Client: The target is the cAMP-binding domain of CRP or a regulatory subunit of cAMP-dependent protein kinases, from Schwartzia succinivorans.

Target sequence: MNAKYGAARSALMKSVIGQGLPEAAVDTLLGAPSVRVREFRQGAVIFHQGDNPDELFILVSGRVHVRQDTLSGREIYVADIEESGDMFGEVYFFLGKEYDMYAAAAEKTVLLSFGQKLFSAAQPNIAPVAAVVQRKLLRVFAEKAYLLNRRVRILAGGSLRGKLARFLLQTGDSARMPREEMAAWLAVTRPALSRELGAMQREGLISLNGREIVIKDKAGLEEYL

Starting minibinder: SRGREAYERLARGEGAWDESTVREVVDYAVSEARSDDRERRLEALRLMDRVAANSLREAADGRLGPALRLAAAFIFLYQRLIS

Modelled complex:
């Protein structure tokens, strides 16, 4: 067992794929023909915009930048992958559509890659473990889809007050969140958020106590839905 | 399109959730999700929402591949609607 295998094994055990699996099942995955340890030098491209998503990845060590090149030549930040066990590329992998973003190693990086055949044509000794992984990923994806759905429904509201009403009513009788975080989540400026919360308090719809926002007139908020 | 027609059939309970049908539905939804037109993206979401109830049945029947592809399509659509 070399040091790369040990590090890869540890990363897999931390990941959403390997978490909770018996060690024998983890070793079964690592031994599968379509699962590979990949090494990338700083600056190396892991996948390009336009590539077909033949693999999904788990970070073993290093750091990955996910970015998008626009037609104007600008580079848009998408994500940074920095923690051992972090998964990326999985949405496009299961979707089966070419990337519209790229990933590059920000430093010397080691990845586990998982090929399509692991799930579509697994050997008999691997197939039971692959099925367990698929069920785990379905739960993870369903949870992500649920949270994104909530956000889409809130952001589809018209006015800032409408968005706030939806957010507060869905959170319950009170909400506790830093204003910077709330403003970012609602896609508004901090000053606009603060002005609107102040107005809502003056009108008796809510009360503000530090980070805490307490609903005072639920029926009044519901008029903005 | 074949994806829209496949979706409408499934919404009426007239089809099966086989891999080719799910692929056609997902291909249609992804194409619409990549549109610059927000109304097209919302329509694709509404189409996908109407079939979401079958995702649990797909998983229960051991059809994990189609269920994962559909879930990935939901994530893809929602991310495009937020951004």
């Amino acid at each position: 067992m070399n040091a790369k295998y040990g590090a890869a094994r540890s990363a897999l055990m931390k990941s959403v794929i390997g978490q909770g699996l018996p060690e024998a099942a983890v070793d079964t995955l690592l031994g599968a023909p379509s699962v590979r340890v990949r090494e990338f030098r700083q600056g190396a491209v892991i996948f390009h915009q336009g590539d077909n998503p033949d693999e999904l990845f788990i970070l073993v060590s290093g750091r990955v930048h996910v970015r998008q090149d626009t037609l104007s030549g600008r580079e848009i930040y998408v994500a940074d992958i920095e923690e051992s066990g972090d998964m990326f590329g999985e949405v496009y992998f299961f979707l089966g559509k070419e990337y519209d973003m790229y990933a590059a190693a920000a430093e010397k990086t080691v990845l586990l890659s998982f090929g399509q055949k692991l799930f579509s044509a697994a050997q008999p000794n691997i197939a039971p473990v692959a099925a367990v992984v698929q069920r785990k990923l379905l739960r993870v994806f369903a949870e992500k889809a649920y949270l994104l759905n909530r956000r889409v429904r809130i952001l589809a509201g018209g006015s800032l007050r409408g968005k706030l009403a939806r957010f507060l009513l869905q959170t319950g009788d009170s909400a506790r969140m830093p204003r910077e975080e709330m403003a970012a989540w609602l896609a508004v400026t901090r000053p606009a958020l603060s002005r609107e919360l102040g107005a809502m308090q003056r009108e008796g719809l809510i009360s503000l106590n530090g980070r805490e926002i307490v609903i005072k007139d639920k029926a009044g908020l519901e008029e903005y839905l | 399109s074949r994806g829209r027609e496949a979706y409408e059939r499934l919404a009426r309970g007239e089809g099966a959730w086989d891999e080719s049908t799910v692929r056609e539905v997902v291909d249609y939804a992804v194409s619409e999700a990549r549109s610059d037109d927000r109304e097209r993206r919302l329509e694709a979401l509404r189409l996908m929402d109407r079939v979401a109830a079958n995702s649990l049945r797909e998983a229960a029947d051991g059809r994990l591949g189609p269920a994962l592809r559909l879930a990935a399509a939901f994530i893809f659509l929602y991310q495009r609607l937020i951004s």

Consultant: All structures and binding outcomes here are computer predictions, not measurements.

Client: What does D27→P + A72→E + F74→Y + F76→V do to the binder?

Consultant: On the target, K97 forms a salt bridge with binder D27, while F94, L95 and F141 surround binder A72. F74 grazes target A145, and F76 rests against target Y92 and L95. The variant is predicted to bind far more weakly, with no reliable placement. A charge in a greasy patch or a proline in a helix could be responsible.

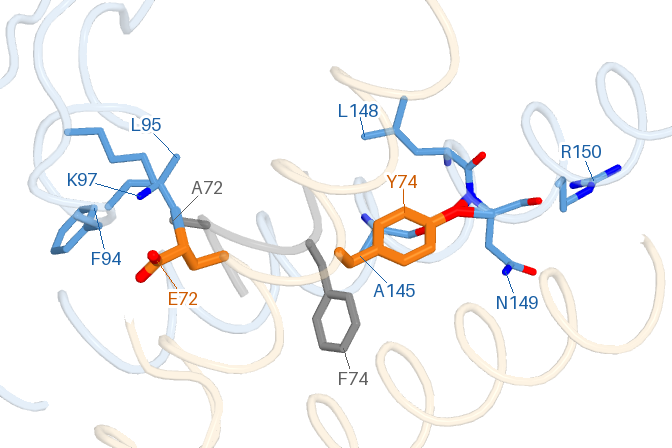
A72→E + F74→Y near target F94, L95 and A145, with old side chains gray, new ones orange and target residues blue. Each close-up shows one of several predicted models, with close polar atoms joined by dashes; the text counts only contacts that most of the models share.

Client: And L68→G + R69→K?

Consultant: L68 nestles among target F94, Q134, L137, L138 and F141, and R69 hydrogen-bonds to the backbone of target L95. Predicted binding is much weaker than for the start, and the bound arrangement is uncertain. Glycine probably empties a hydrophobic pocket and loosens the helix, though the lysine may contribute.

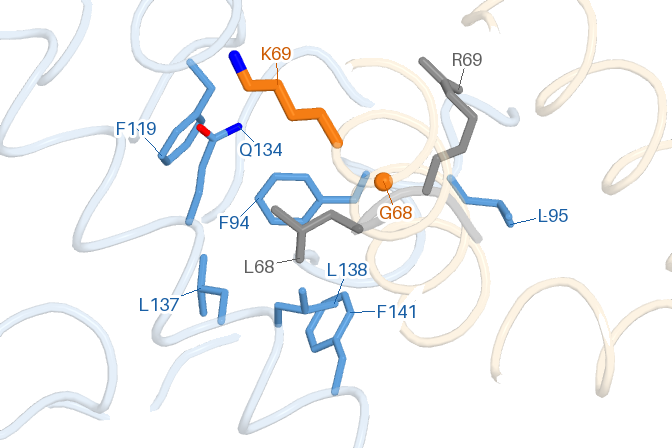
L68→G + R69→K, overlaid on the earlier pose, near target F94, L95 and L138.

Client: What about R34→Q + Y78→L?

Consultant: R34 hydrogen-bonds to the backbone of target E98. Y78 lies along target A145, L148, N149 and V152, hydrogen-bonding to N149. This variant is predicted to bind about as tightly, so the start remains the working design. L78 keeps the same neighbors without the hydrogen bond, and Q34 makes no lasting contact, suggesting that neither bond is essential here.

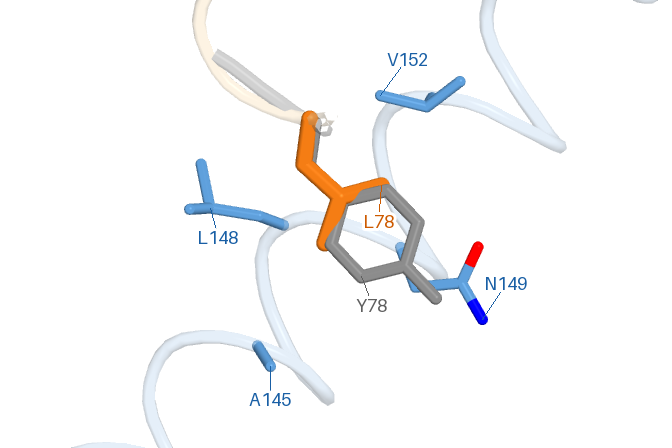
Y78→L beside target A145, L148, N149 and V152.

Client: How does R34→H + A67→L + R69→S + A72→Q fare?

Consultant: Both arginines bond to the target's backbone, A67 touches target L138, and A72 faces target F94, L95 and F141. Much weaker binding is predicted, without a dependable structure. The alanines may sit where the surfaces are too close for larger side chains, but the changes cannot be separated.

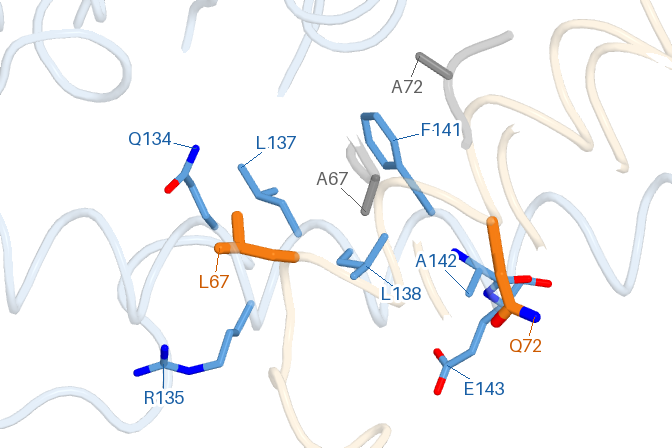
A72→Q + A67→L, superimposed on the earlier pose, near target L138 and F141.

Client: What happens with V26→I + L68→A + I75→V + I82→L?

Consultant: V26 brushes target L95, and L68 fills its pocket. I75 meets target V91, F141, K144, A145 and L148, while I82 meets target R151, V152 and L155. The design is expected to bind far more weakly, and its position is unresolved. Every replacement is nonpolar, so size and shape probably matter too.

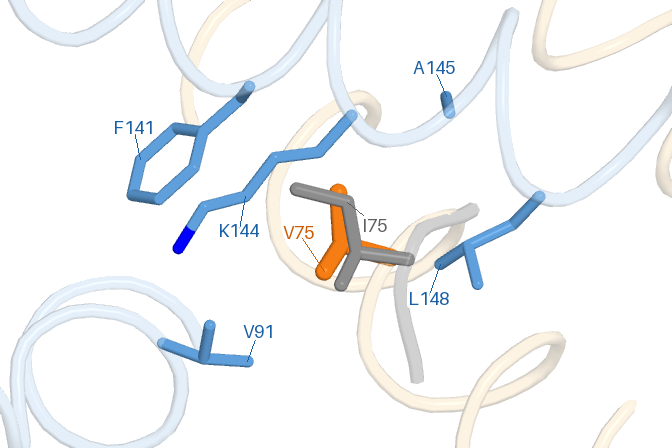
I75→V among target V91, F141, K144, A145 and L148.

Client: And A67→Y + A72→R + Y78→F + R80→Y?

Consultant: The alanines face the target's hydrophobic patch, Y78 bonds to target N149, and R80 pairs with target D100. The prediction is far weaker binding, with no trustworthy pose. Crowding at the alanine positions is again plausible, as is the cost of removing a salt bridge.

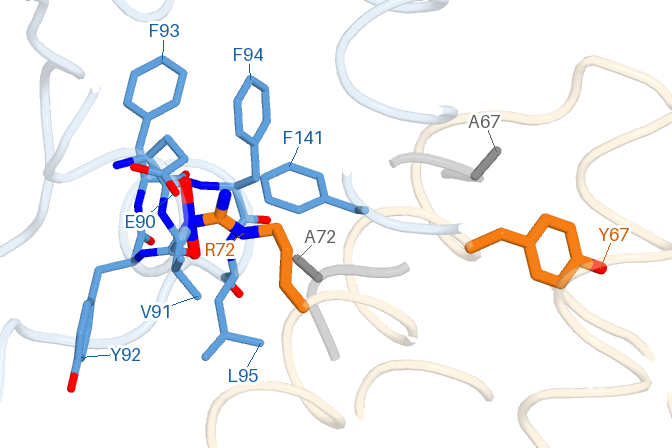
A72→R + A67→Y near target F94, L95 and F141.

Client: What about Y7→L + L47→N + R63→E + Q79→E?

Consultant: Of these, only Q79 consistently touches the target, at L148. This variant is predicted to bind far more tightly and becomes the working design, with all four changes carried forward. E79 still rests on target L148 and adds a salt bridge to target K144. That charge pairing is the likeliest reason, although the other three changes, still without steady contacts, could help indirectly.

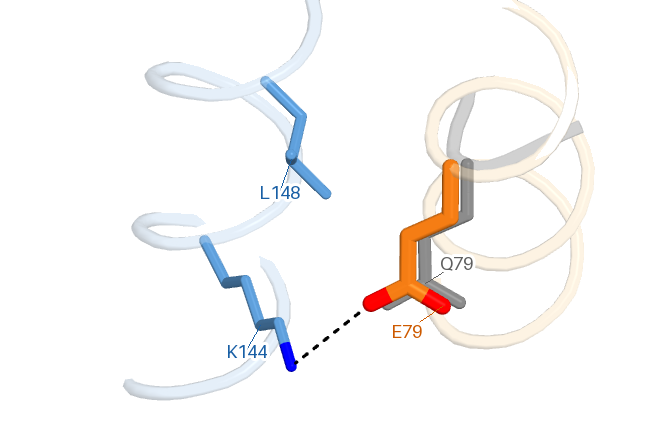
Q79→E beside target K144 and L148.

Client: From there, what does A44→V + I82→L do?

Consultant: A44 has no regular partner on the target, and I82 now leans on target R151 and V152. Modelled binding is much weaker than for the working design. L82 keeps both neighbors and V44 gains none, so the contacts do not explain the drop.

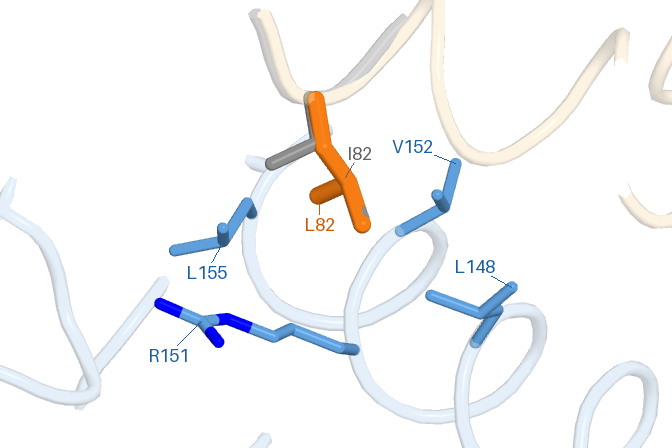
I82→L near target L148, R151, V152 and L155.

Client: And F76→L + I82→M?

Consultant: F76 covers target Y92 and L95, while I82 sits against target R151 and V152. The pair is predicted to bind far more weakly. L76 reaches only Y92, M82 has no stable contact, and binder E79 slips off target L148. Apparently a smaller leucine and a flexible methionine together fit less snugly than the ring and branched chain they replace.

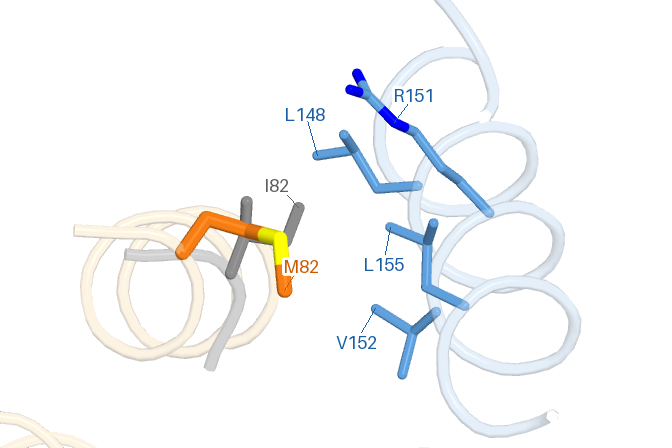
I82→M with target L148, R151, V152 and L155.

Client: How about R38→Q + L68→K + F76→Q + R80→E?

Consultant: R38 skims target A156, L68 and F76 occupy their hydrophobic sites, and R80 bonds with target Y92 and D100. Binding is computed to be much weaker, and no clear arrangement emerges. Lysine would bury a charge, glutamine would give up aromatic packing, and glutamate could repel D100; any might contribute.

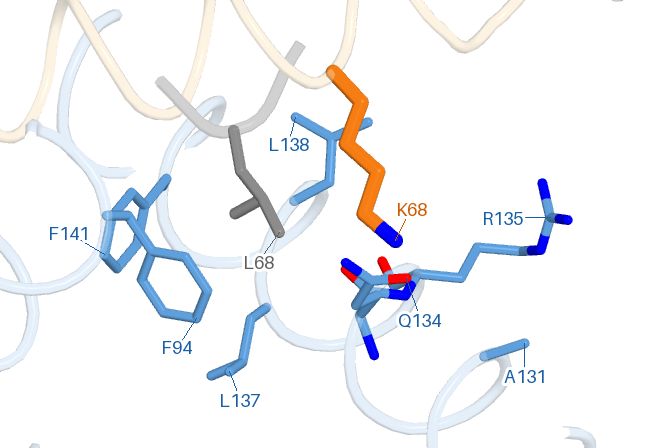
L68→K, overlaid on the earlier pose, among target F94, L137, L138 and F141.

Client: What comes of A71→V + F76→E?

Consultant: A71 touches target F141, and F76 spans target Y92 and L95. This design is expected to bind much more weakly. V71 keeps its contact, and E76 hydrogen-bonds to Y92 while still touching L95. However, binder D49, L56 and A72 lose contacts with target N149, A142 and F94, respectively. The new bond may not repay the loss of the ring, or valine may push the surfaces apart.

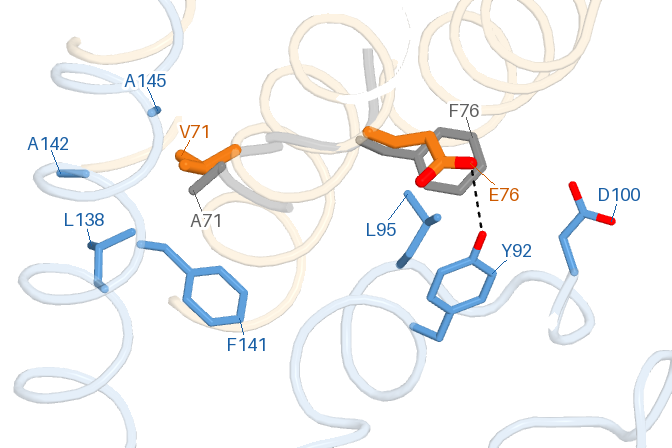
F76→E + A71→V near target Y92, L95 and F141.

Client: And R38→L + L45→H?

Consultant: R38 only just reaches target A156, and L45 lies against target V152. The variant is predicted to bind more tightly, so both changes join the working design. L38 has no persistent contact. H45 keeps V152 and hydrogen-bonds to target N149, which loses its bond to binder Y78, while binder I82 gains target L148. Histidine may suit this partly polar spot by both packing and bonding, though its effect is not isolated.

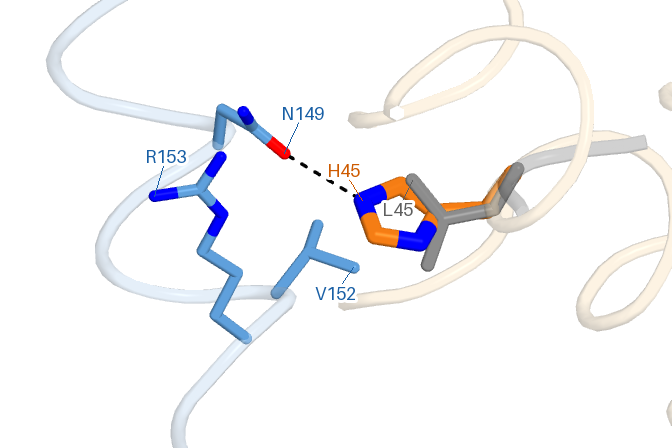
L45→H beside target N149, V152 and R153.

Client: What about A16→D + V26→I + E79→Q + I82→Q?

Consultant: A16 sits in a loop without steady target contact, and V26 brushes target L95 and K97. E79 pairs with target K144, and I82 fits among target L148, R151, V152 and L155. Far weaker binding is predicted, leaving the placement uncertain. Undoing the salt bridge and making position 82 polar are both plausible causes.

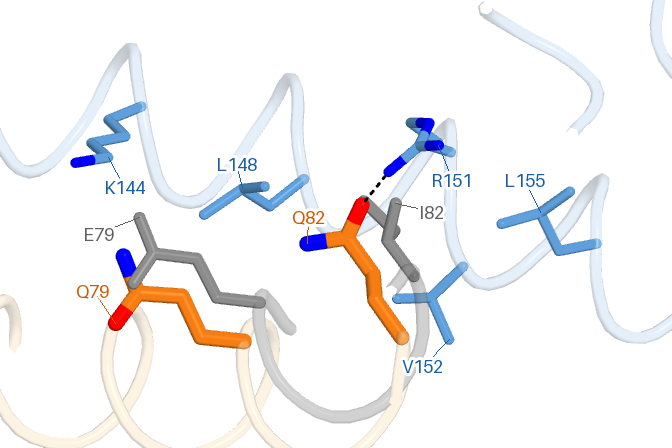
I82→Q + E79→Q near target K144, L148, V152 and L155.

Client: How does D49→S + L68→W turn out?

Consultant: D49 hydrogen-bonds to target N149 and forms a salt bridge with target R153, while L68 sits in the pocket by target F94. The result is much weaker predicted binding. S49 loses both bonds. W68 keeps target L137, L138 and F141 but loses F94 and Q134, and binder A67 and A71 lose their packing. Tryptophan may be too bulky, though the missing aspartate could matter as much.

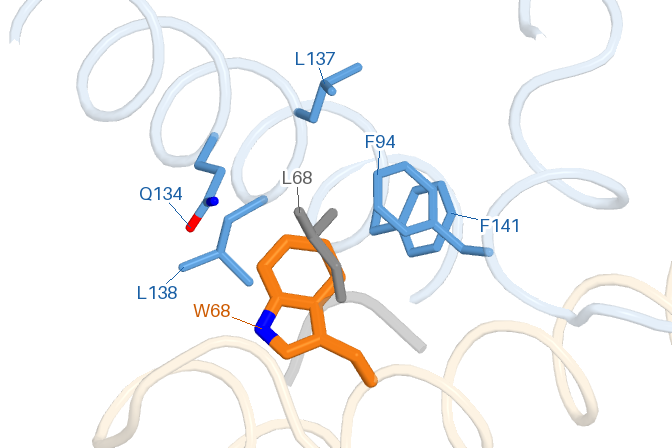
L68→W among target F94, Q134, L137, L138 and F141.

Client: And R34→N + L56→S + R69→E + Y78→K?

Consultant: R34 bonds with target E98 and D100, L56 touches target A142, R69 touches target L95, and Y78 lies along the target helix around N149. This variant is predicted to bind far more weakly. N34 and S56 disengage, and E69 merely grazes target F94. K78 hydrogen-bonds to N149, but binder H45 and D49 lose their polar bonds to the target. Lysine may disrupt that network, compounding the other losses.

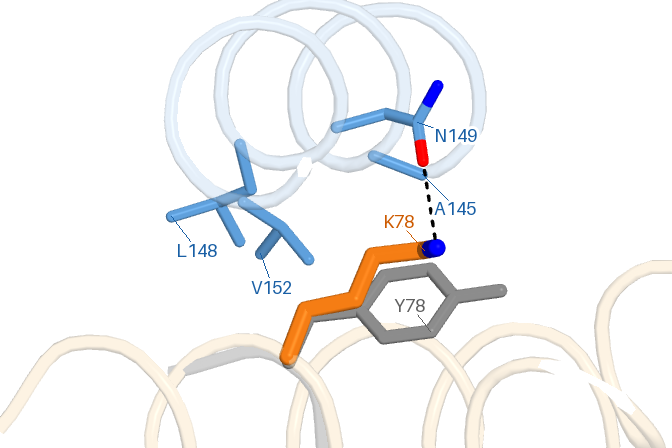
Y78→K beside target A145, L148, N149 and V152.

Client: What does S55→L + L68→A do?

Consultant: S55 has no consistent target partner, whereas L68 contacts target F94, Q134, L137, L138 and F141. Much weaker binding is expected, with no reliable bound structure. Alanine probably leaves the pocket underfilled. That fits the other replacements of L68, although none comes alone.

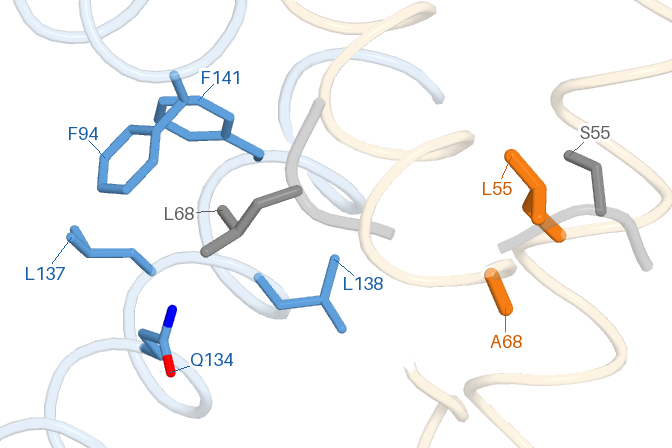
L68→A + S55→L, superimposed on the earlier pose, near target F94, L138 and F141.

Client: Which design comes out best overall?

Consultant: The working design carrying Y7→L + R38→L + L45→H + L47→N + R63→E + Q79→E. It is predicted to bind far more tightly than the start, with a confidently modelled interface.

Final sequence: SRGREALERLARGEGAWDESTVREVVDYAVSEARSDDLERRLEAHRNMDRVAANSLREAADGELGPALRLAAAFIFLYERLIS

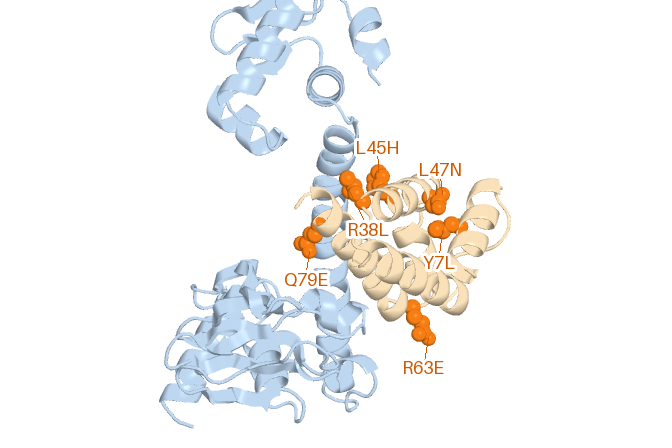
The whole final complex, with the target pale blue, the binder pale orange and side chains that differ from the start as orange spheres.

Client: So what does this target want from a binder?

Consultant: The predictions favor a closely fitted hydrophobic face on the binder's fifth helix. That means leucine at 68 in the pocket by target F94 and F141, small residues at 67, 71 and 72, phenylalanine at 76 over target Y92 and L95, and isoleucines at 75 and 82 along the target helix bearing L148. Position 78 appears to accept tyrosine or leucine, at least in the starting design.

Around that face, they favor complementary polar groups: E79 for target K144, H45 for target N149, D49 for target N149 and R153, R80 for target D100, and D27 for target K97.

They disfavor charge or extra bulk in the hydrophobic center, shrinking L68, and even similar-looking replacements of I82. Because every variant combines changes, these preferences for individual positions remain inferences.